Antibody variants against a FeoA-like protein

The target is a FeoA-like domain-containing protein from the archaeal family Methanosarcinaceae, related to small proteins involved in ferrous iron transport. The site spans several strands, their adjoining loops and a neighbouring helical surface, and it mixes charged and hydrophobic side chains.

Target sequence: MIAENSHLSLNPSLKTTTLSSMEPKKAGKISHLETKNTGILQKLIAMGILPGMPVTLLRRSPSYLFEVDQTRYAVDREIANHIYVSY

The binder is an antibody Fv, starting from these heavy and light variable domains: VH: EVQLVQSGAEVKKPGASVKVSCKASGYIFEVDKFHWVRQAPGQGLEWIGGIYMVTGNTFYRRKFQGRVTMTADTSTSTVYMELSSLRSEDTAVYYCARGEYDDDELKEYWGQGTLVTVSS VL: DVQVTQSPSSLSASVGDRVTITCRSSQSLNAEYLVNGLSWYLHKPGKAPQLLIYEVSNRASGVPDRFSGSGSGTDFTLTISSLQPEDFATYYCQQSKKSPYTFGQGTKVEIK

In silico complex, binder last:
């Protein structure tokens, strides 16, 4: 896991990418959410998909299946492109 | 190919503890989560909790909190479940299980089960 | 916690019969962006449980196509289109979307 203070742990060797580009069967941490669509952003935040949360990607097809805090989410590529992860 | 092999049957007295092992063959991924499920005589399946092999993070059903401890040893690809303060109603067959996606297909692997008998 | 309840608790059937088992959850398992983690298992004495159906309707590898799952919201169904001798067992639904991953109480399918 990334160090306990993510603001101070921006390690150059950490890979940051979208959830859609994350390697399956890998664990990481949500770094930020990025979209101009405030409705999507608010929905993701309300569902507990938040910066700093551990995330695991389980599969990419037929949808991106990922787990945060014991809850499993299935989203399409468009939504997955808004979620940035480091690992 | 992928197999989960559990430790042998145990007979315990009330108030004792039992520790059941579950050894996995094959590759262990960072995301791998193992579950423990039991079935008491004449009862249905009951989920006890789970553990992520690599991180050691655990999640327990509230009914077992305080009595169950799950641990993992990545060097031997083995997870353990310890249940303390045993009661007669803890008599059951205990199973470990692991799921993984192979592309878009879910595959599940189960141990053979471990009978734990609690008797005075 | 999400509870799941099966119906019936037991049934008697003959080889070739169509069998339907229902599972009802205490909360909807549907939500946008959430996977519907409703699974069905077959369990025989002395053997480990066997996954039949996951995510409501997906057959697990090697499971014959006579097994099918359907449903949404709070109501889910396992159907065996033509019961075979090896299908006499106890069947369980389980929700695995959110911890704790609760099982139904089981449905025993017995030979008539």
């Amino acid at each position: 896991m990334i160090a306990e203070n993510s603001h101070l742990s921006l390690n150059p060797s950490l890979k940051t990418t979208t959830l859609s580009s994350m390697e399956p069967k890998k664990a990481g941490k949500i770094s930020h959410l990025e979209t101009k669509n405030t409705g999507i952003l608010q929905k993701l935040i309300a569902m507990g998909i938040l910066p700093g949360m551990p995330v695991t990607l389980l599969r990419r097809s037929p949808s991106y299946l990922f787990e945060v805090d014991q809850t499993r989410y299935a989203v399409d590529r468009e939504i997955a492109n808004h979620i940035y992860v480091s690992y | 190919e992928v197999q989960l092999v559990q430790s042998g049957a145990e007979v315990k007295k009330p108030g004792a503890s039992v520790k059941v092992s579950c050894k996995a063959s094959g590759y262990i991924f960072e995301v791998d989560k193992f579950h423990w499920v039991r079935q008491a005589p004449g009862q249905g399946l009951e989920w006890i909790g789970g553990i992520y092999m690599v991180t050691g993070n655990t999640f327990y059903r509230r009914k077992f909190q305080g009595r169950v401890t799950m641990t993992a040893d990545t060097s031997t690809s083995t997870v353990y479940m310890e249940l303390s303060s045993l009661r007669s109603e803890d008599t059951a067959v205990y199973y470990c299980a692991r799921g993984e996606y192979d592309d878009d297909e879910l595959k599940e692997y189960w141990g053979q089960g471990t009978l734990v008998t609690v008797s005075s | 916690d999400v509870q799941v309840t099966q119906s019936p608790s037991s049934l008697s059937a003959s080889v070739g019969d169509r069998v339907t088992i229902t599972c009802r959850s205490s909360q909807s398992l549907n939500a946008e962006y959430l996977v519907n983690g409703l699974s069905w298992y077959l369990h025989k004495p002395g053997k480990a449980p066997q996954l039949l159906i996951y995510e409501v309707s997906n057959r697990a590898s090697g499971v014959p196509d006579r097994f099918s799952g359907s449903g949404s919201g709070t109501d889910f169904t396992l159907t065996i289109s033509s019961l075979q001798p090896e299908d006499f067992a106890t069947y369980y639904c389980q929700q695995s979307k959110k911890s704790p991953y609760t099982f139904g109480q089981g449905t025993k399918v017995e030979i008539k």

All structures here, and every verdict on whether a change strengthens, weakens or preserves binding, are computed rather than measured. Residues are numbered sequentially along each chain, not by an antibody scheme. Binder residues are marked heavy or light, and all others belong to the target. Each trial modifies the best design so far, called the reference, and is compared with it.

1. The binder with leucine in place of heavy Glu30 and isoleucine in place of light Glu32 should bind less avidly than the reference, here the starting design. Heavy Glu30 hydrogen-bonds to the backbone of target Ala27, where leucine can only rest against the residue. Light Glu32 forms a salt bridge with Lys43, which isoleucine merely grazes. Either lost polar interaction could account for the decline, and neither change is kept.

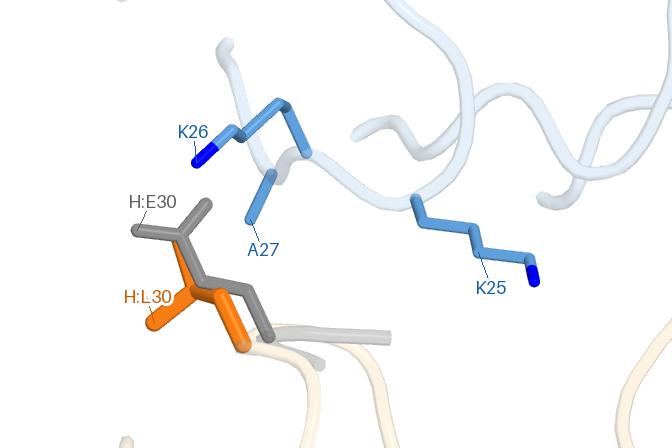
Leucine in place of heavy Glu30 near target Lys25, Lys26 and Ala27, with the old side chain gray, the new one orange and the target blue. These views use one predicted model apiece and draw its polar contacts as dashes; a bond that most other predictions lack is treated as absent in the text.

2. The binder is altered by tryptophan in place of heavy Val31 and threonine in place of heavy Lys33. Its predicted grip is greatly loosened. In the reference, heavy Val31 nestles among Lys25, Lys26, Thr56 and Leu58, while heavy Lys33 pairs with Glu67 and hydrogen-bonds to Gln70. The variant cannot be placed reliably on the target, so there are no new contacts to read, though tryptophan may simply be too large. The reference stands.

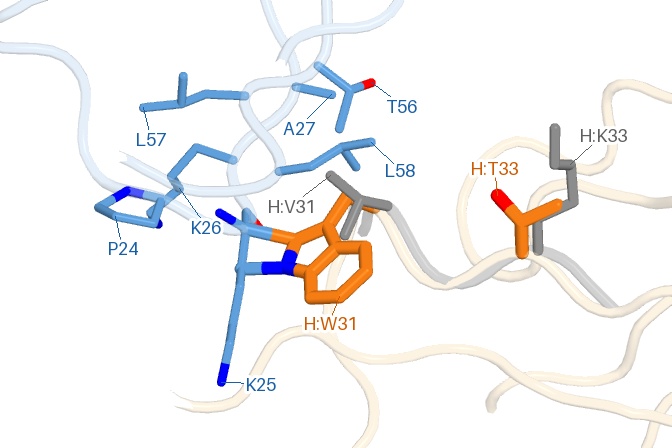
Tryptophan in place of heavy Val31 and threonine in place of heavy Lys33, with target Lys25, Lys26, Thr56 and Leu58.

3. With phenylalanine in place of light Val35, binding is predicted to surpass that of the reference. This residue, in the first light-chain binding loop (CDR-L1), keeps its contacts with Leu65 and Arg72 and its backbone hydrogen bond to Arg72. The ring also reaches Tyr73 and Ala74, so it probably covers strand surface that valine leaves open. The change is carried forward.

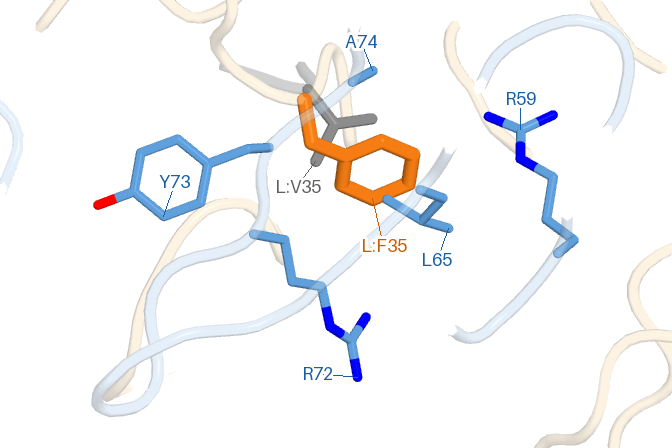
Phenylalanine in place of light Val35, with target Leu65, Arg72, Tyr73 and Ala74.

4. With aspartate in place of light Ala31 and valine in place of light Lys97, the complex is expected to be more stable. The contacts explain little: light position 31 has no steady partner before or after, and light position 97 keeps its backbone bond to Arg72. Light Tyr101 does gain a hydrogen bond to the Gln70 backbone. A more negative binder may suit a surface bearing Lys43 and Arg72, but neither change can be credited alone. Both join the reference.

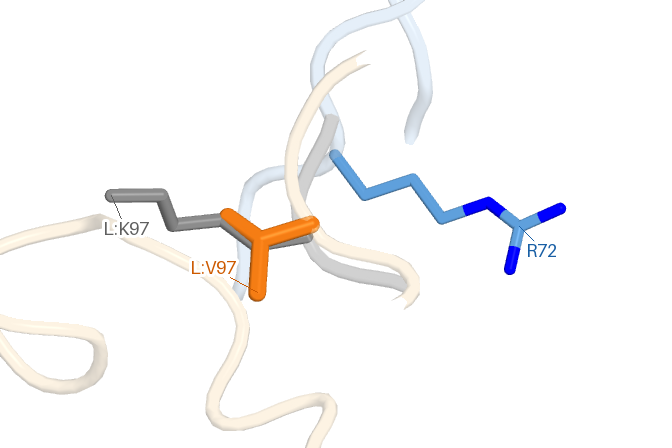
Valine in place of light Lys97, with target Arg72.

5. The binder with leucine in place of heavy Val31 and histidine in place of light Tyr33 should bind far less avidly. Leucine loses touch with Lys25 and Leu58. Light Tyr33 lies across Lys43, Leu44, Met47, Val75 and Ile79, a largely hydrophobic patch, and the smaller, more polar histidine gives up Leu44. Its neighbour, light Leu34, also leaves Met47. Poorer packing by either chain could be responsible, and both changes are dropped.

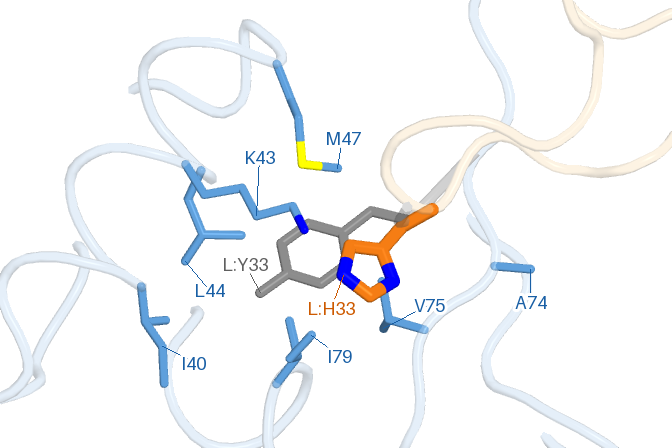
Histidine in place of light Tyr33, with target Lys43, Leu44, Met47, Val75 and Ile79.

6. The binder takes glutamine in place of heavy Asp104 and tryptophan in place of light Glu55. Its modelled grip becomes much looser. Heavy Asp104 only brushes the target, and glutamine finds no steady partner. Light Glu55, in CDR-L2, forms a salt bridge with Arg59, which tryptophan trades for contact with Leu65. Losing that charge pair seems the likelier cause. Neither change is kept.

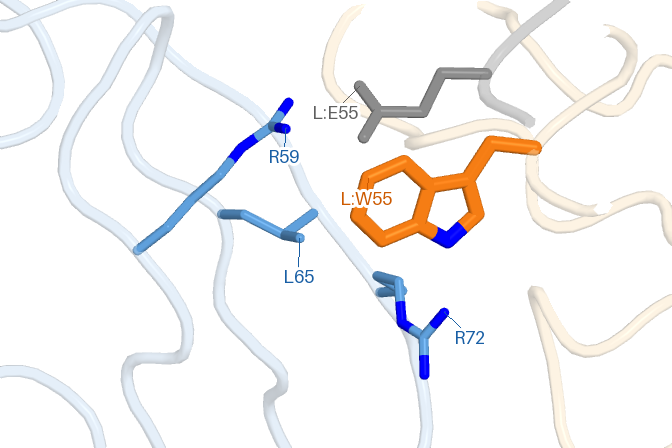
Tryptophan in place of light Glu55, with target Arg59, Leu65 and Arg72.

7. With glutamate in place of heavy Asp104 and arginine in place of light Glu55, predicted binding trails the reference by a wide margin. Heavy position 104 keeps its charge this time, though it makes no lasting contact. Arginine replaces the salt bridge with a positive charge close to Arg59. Together with trial 6, this suggests that Arg59 needs an acidic partner, although neither trial isolates the light-chain change. The reference stands.

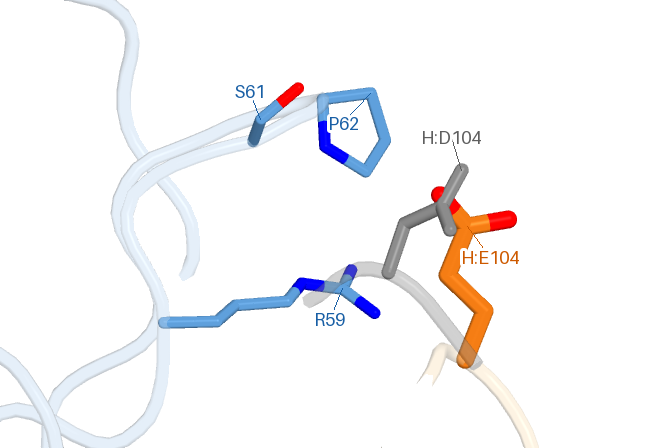
Glutamate in place of heavy Asp104, with target Arg59, Ser61 and Pro62.

8. With threonine in place of heavy Lys33, the complex is predicted to be about equally stable. The salt bridge to Glu67 disappears, but so does a positive charge beside Arg72, and the effects may cancel. The change is not adopted. Its mildness points to tryptophan as the likely problem in trial 2, albeit on an earlier reference.

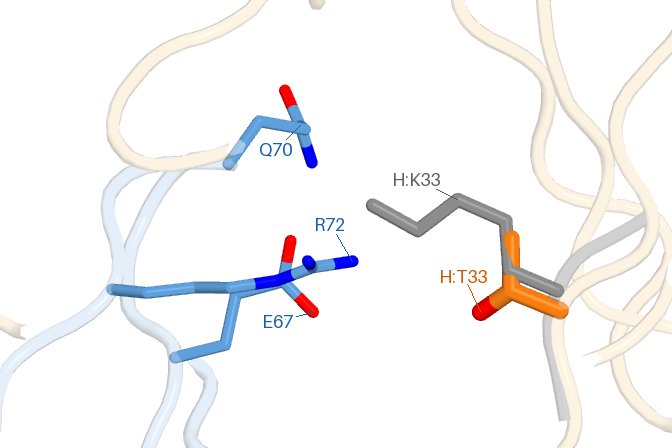
Threonine in place of heavy Lys33, with target Glu67, Gln70 and Arg72.

9. The binder with glutamine in place of heavy Tyr101 and glutamate in place of light Leu34 should bind less avidly. Glutamine preserves this CDR-H3 position's backbone hydrogen bond to Lys25 and its contacts with Arg59 and Leu65. Glutamate, however, only skims Met47 and Tyr73, where leucine sits snugly. A charge on this hydrophobic surface is the more plausible cost. Both changes are set aside.

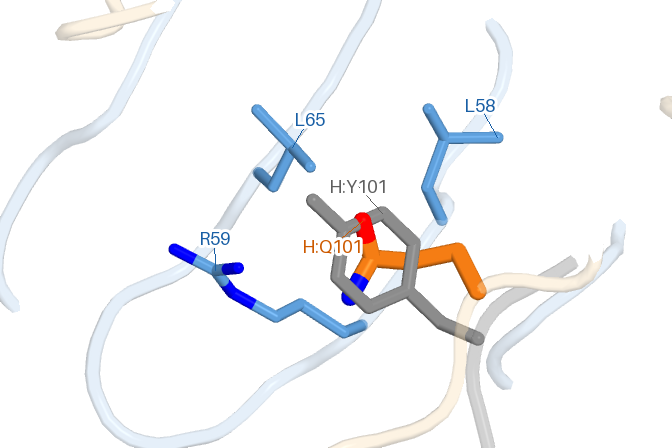
Glutamine in place of heavy Tyr101, with target Leu58, Arg59 and Leu65.

10. The binder is altered by lysine in place of light Tyr33 and tyrosine in place of light Phe35. Its predicted grip is loosened. Lysine keeps the backbone bond to Ala74 but loses Lys43 and Leu44, and light Leu34 again parts from Met47. Tyrosine retains the phenylalanine's contacts except Ala74. A positive side chain may sit poorly on the hydrophobic patch beside Lys43, but this trial cannot separate the changes. Neither is kept.

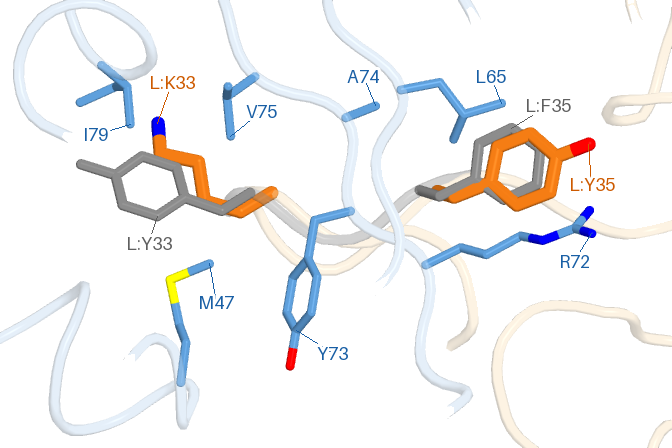
Lysine in place of light Tyr33 and tyrosine in place of light Phe35, with target Met47, Leu65, Arg72, Tyr73 and Val75.

11. With tryptophan in place of light Phe35, computed binding resembles that of the reference. The larger ring meets the same residues, Leu65, Arg72, Tyr73 and Ala74, and the backbone bond persists. A single ring apparently covers the useful surface, so phenylalanine stays.

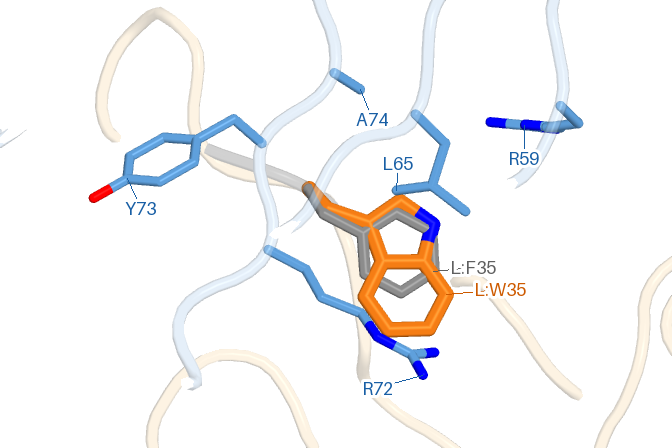
Tryptophan in place of light Phe35, with target Leu65, Arg72, Tyr73 and Ala74.

12. With asparagine in place of heavy Glu30 and tryptophan in place of light Ser96, the complex should be about as stable as before. Asparagine loses the contact with Ala27. In CDR-L3, where serine scarcely reaches Arg72, tryptophan lies against it and adds a hydrogen bond through its own backbone. A loss may offset a gain, or both may matter little. The reference is unchanged.

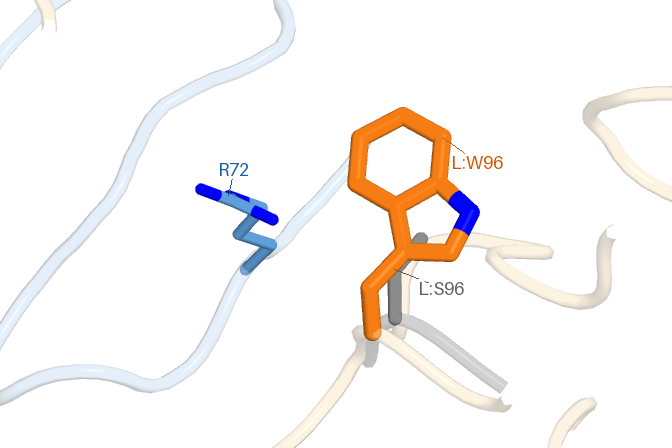
Tryptophan in place of light Ser96, with target Arg72.

13. The binder with arginine in place of light Phe35 and tyrosine in place of light Val97 should bind far less avidly. Arginine holds only Ala74, giving up Leu65, Arg72 and Tyr73 along with the backbone hydrogen bond. Tyrosine keeps its own backbone bond to Arg72 and adds contact with Thr71. Suspicion therefore falls on the arginine, which removes a ring and brings positive charge to an already basic surface. Both changes are dropped.

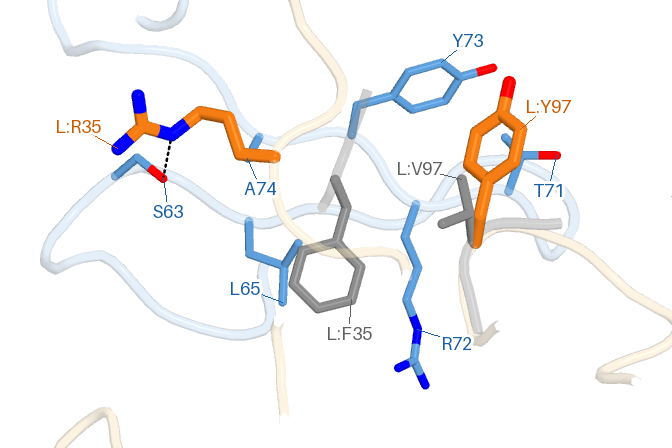
Arginine in place of light Phe35 and tyrosine in place of light Val97, with target Leu65, Thr71, Arg72 and Ala74.

14. The binder takes valine in place of light Tyr33 and threonine in place of light Lys98. Its predicted grip stays much as it is. Valine loses Lys43, Val75 and Ile79 but keeps Met47, the backbone bond to Ala74 and, unlike histidine or lysine, Leu44. Threonine adds a hydrogen bond to Thr71, and light Asp31 pairs with Lys43. A small hydrophobic residue may suffice, or these gains may compensate for it. The reference stands.

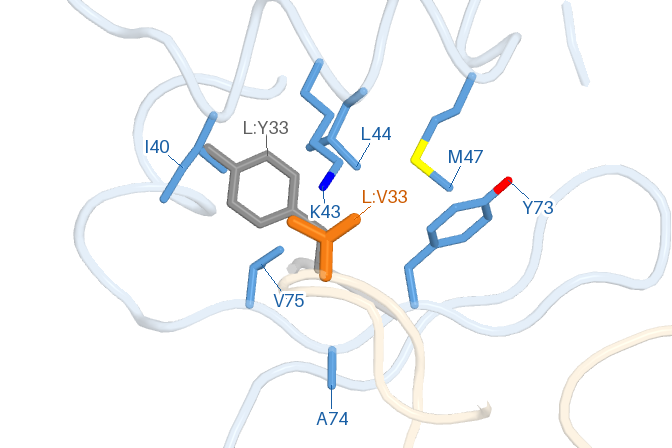
Valine in place of light Tyr33, with target Lys43, Leu44, Met47 and Ala74.

15. With tyrosine in place of heavy Phe29, binding is expected to resemble that of the reference. Either ring leans on Lys25, and the added hydroxyl finds no evident partner on the target. Phenylalanine is retained.

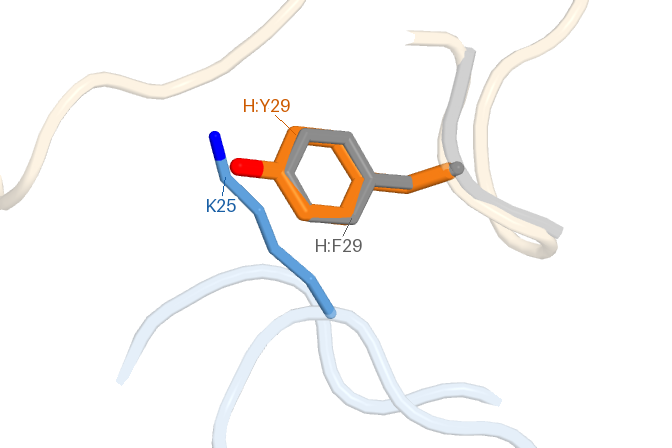
Tyrosine in place of heavy Phe29, with target Lys25.

16. With serine in place of heavy Val31 and tyrosine in place of light Phe35, the modelled complex is more stable. Serine gives up Lys26, Thr56 and Leu58 but makes a backbone-to-backbone hydrogen bond with Lys25, while heavy Glu30 regains its bond to the Ala27 backbone. The small residue may let CDR-H1 settle closer to this strand. Tyrosine loses Ala74, as in trial 10, and light Asp31 gains a salt bridge to Lys43. The credit cannot be divided, and both changes enter the reference.

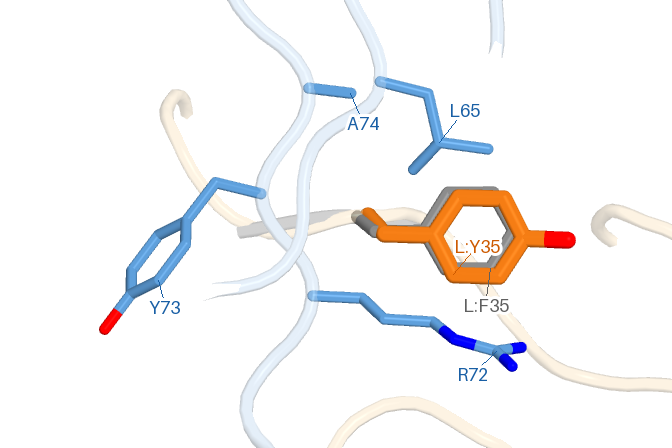
Tyrosine in place of light Phe35, with target Leu65, Arg72, Tyr73 and Ala74.

17. The binder with valine in place of light Leu34 should bind less avidly than the reference. Valine still touches Tyr73 but no longer reaches Met47, and the bridge from light Asp31 to Lys43 is lost too. Since valine is also hydrophobic, length seems to matter here as well as chemistry. Leucine stays.

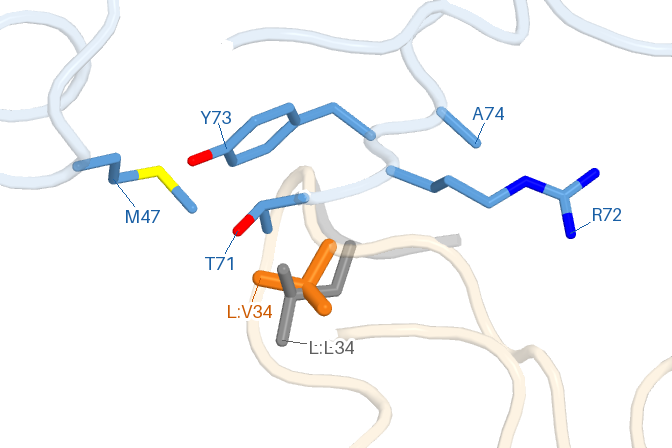
Valine in place of light Leu34, with target Met47 and Tyr73.

18. The binder is altered by aspartate in place of heavy Tyr101 and glycine in place of heavy Asp103. Its computed grip is essentially unchanged. The new aspartate exchanges packing against Arg59 and Leu65, and a backbone bond to Lys25, for a salt bridge with Arg59, perhaps an even trade. Heavy position 103 remains at the fringe of the interface. Neither change is adopted.

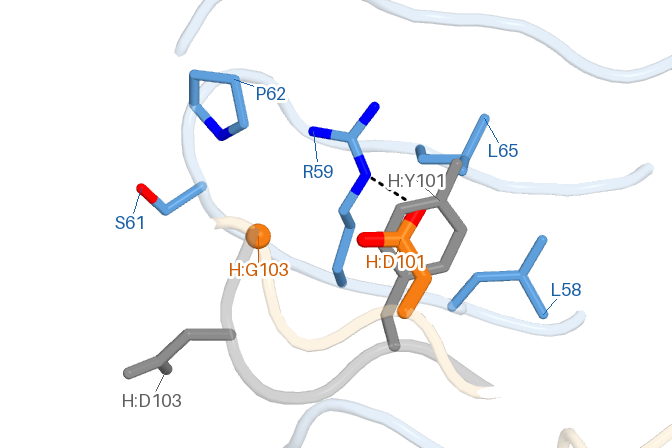
Aspartate in place of heavy Tyr101 and glycine in place of heavy Asp103, with target Arg59, Ser61, Pro62 and Leu65.

The best design overall is the variant from trial 16, which is predicted to bind far better than the start. It differs from the start by heavy Ser31, light Asp31, light Tyr35 and light Val97.

Final sequences: VH: EVQLVQSGAEVKKPGASVKVSCKASGYIFESDKFHWVRQAPGQGLEWIGGIYMVTGNTFYRRKFQGRVTMTADTSTSTVYMELSSLRSEDTAVYYCARGEYDDDELKEYWGQGTLVTVSS VL: DVQVTQSPSSLSASVGDRVTITCRSSQSLNDEYLYNGLSWYLHKPGKAPQLLIYEVSNRASGVPDRFSGSGSGTDFTLTISSLQPEDFATYYCQQSVKSPYTFGQGTKVEIK

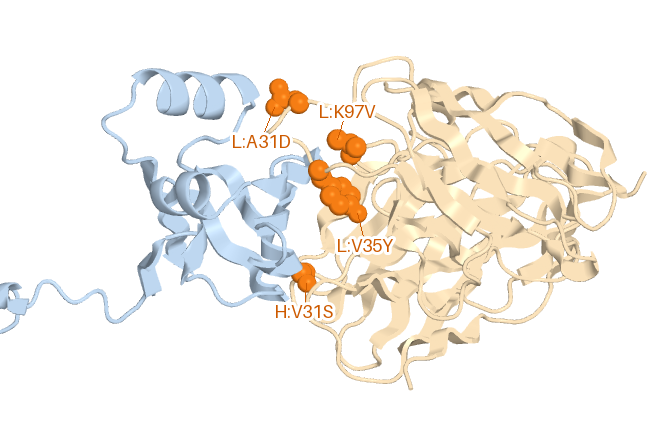
The whole final complex, with the target pale blue, the binder pale orange and the side chains that differ from the start as orange spheres.

So what does this target want from a binder? The predictions favor an interface built around CDR-L1, whose backbone bonds to target Arg72 and Ala74 while its side chains cover the hydrophobic surface nearby. Light position 35 does best with an aromatic ring over Leu65, Arg72 and Tyr73, with no further benefit from tryptophan. Light position 34 favors leucine, long enough to reach Met47. Light position 33 appears to need hydrophobic contact with Leu44 and Met47, supplied by tyrosine or, in one paired trial, valine.

Around that core, the predictions favor acidic residues facing the target's positive charges: light Glu55 at Arg59, and light Asp31 and light Glu32 at Lys43. The best design also has a small residue at heavy position 31, its backbone bonded to Lys25, and a neutral one at light position 97. Heavy positions 29, 33 and 101 appear more forgiving.

The things to avoid are bulk at heavy position 31, charged side chains at light positions 33 to 35, a shorter residue at light position 34 and loss of the acid at light position 55. Most of these warnings come from paired changes, so they identify likely causes of weaker predicted binding rather than isolated ones.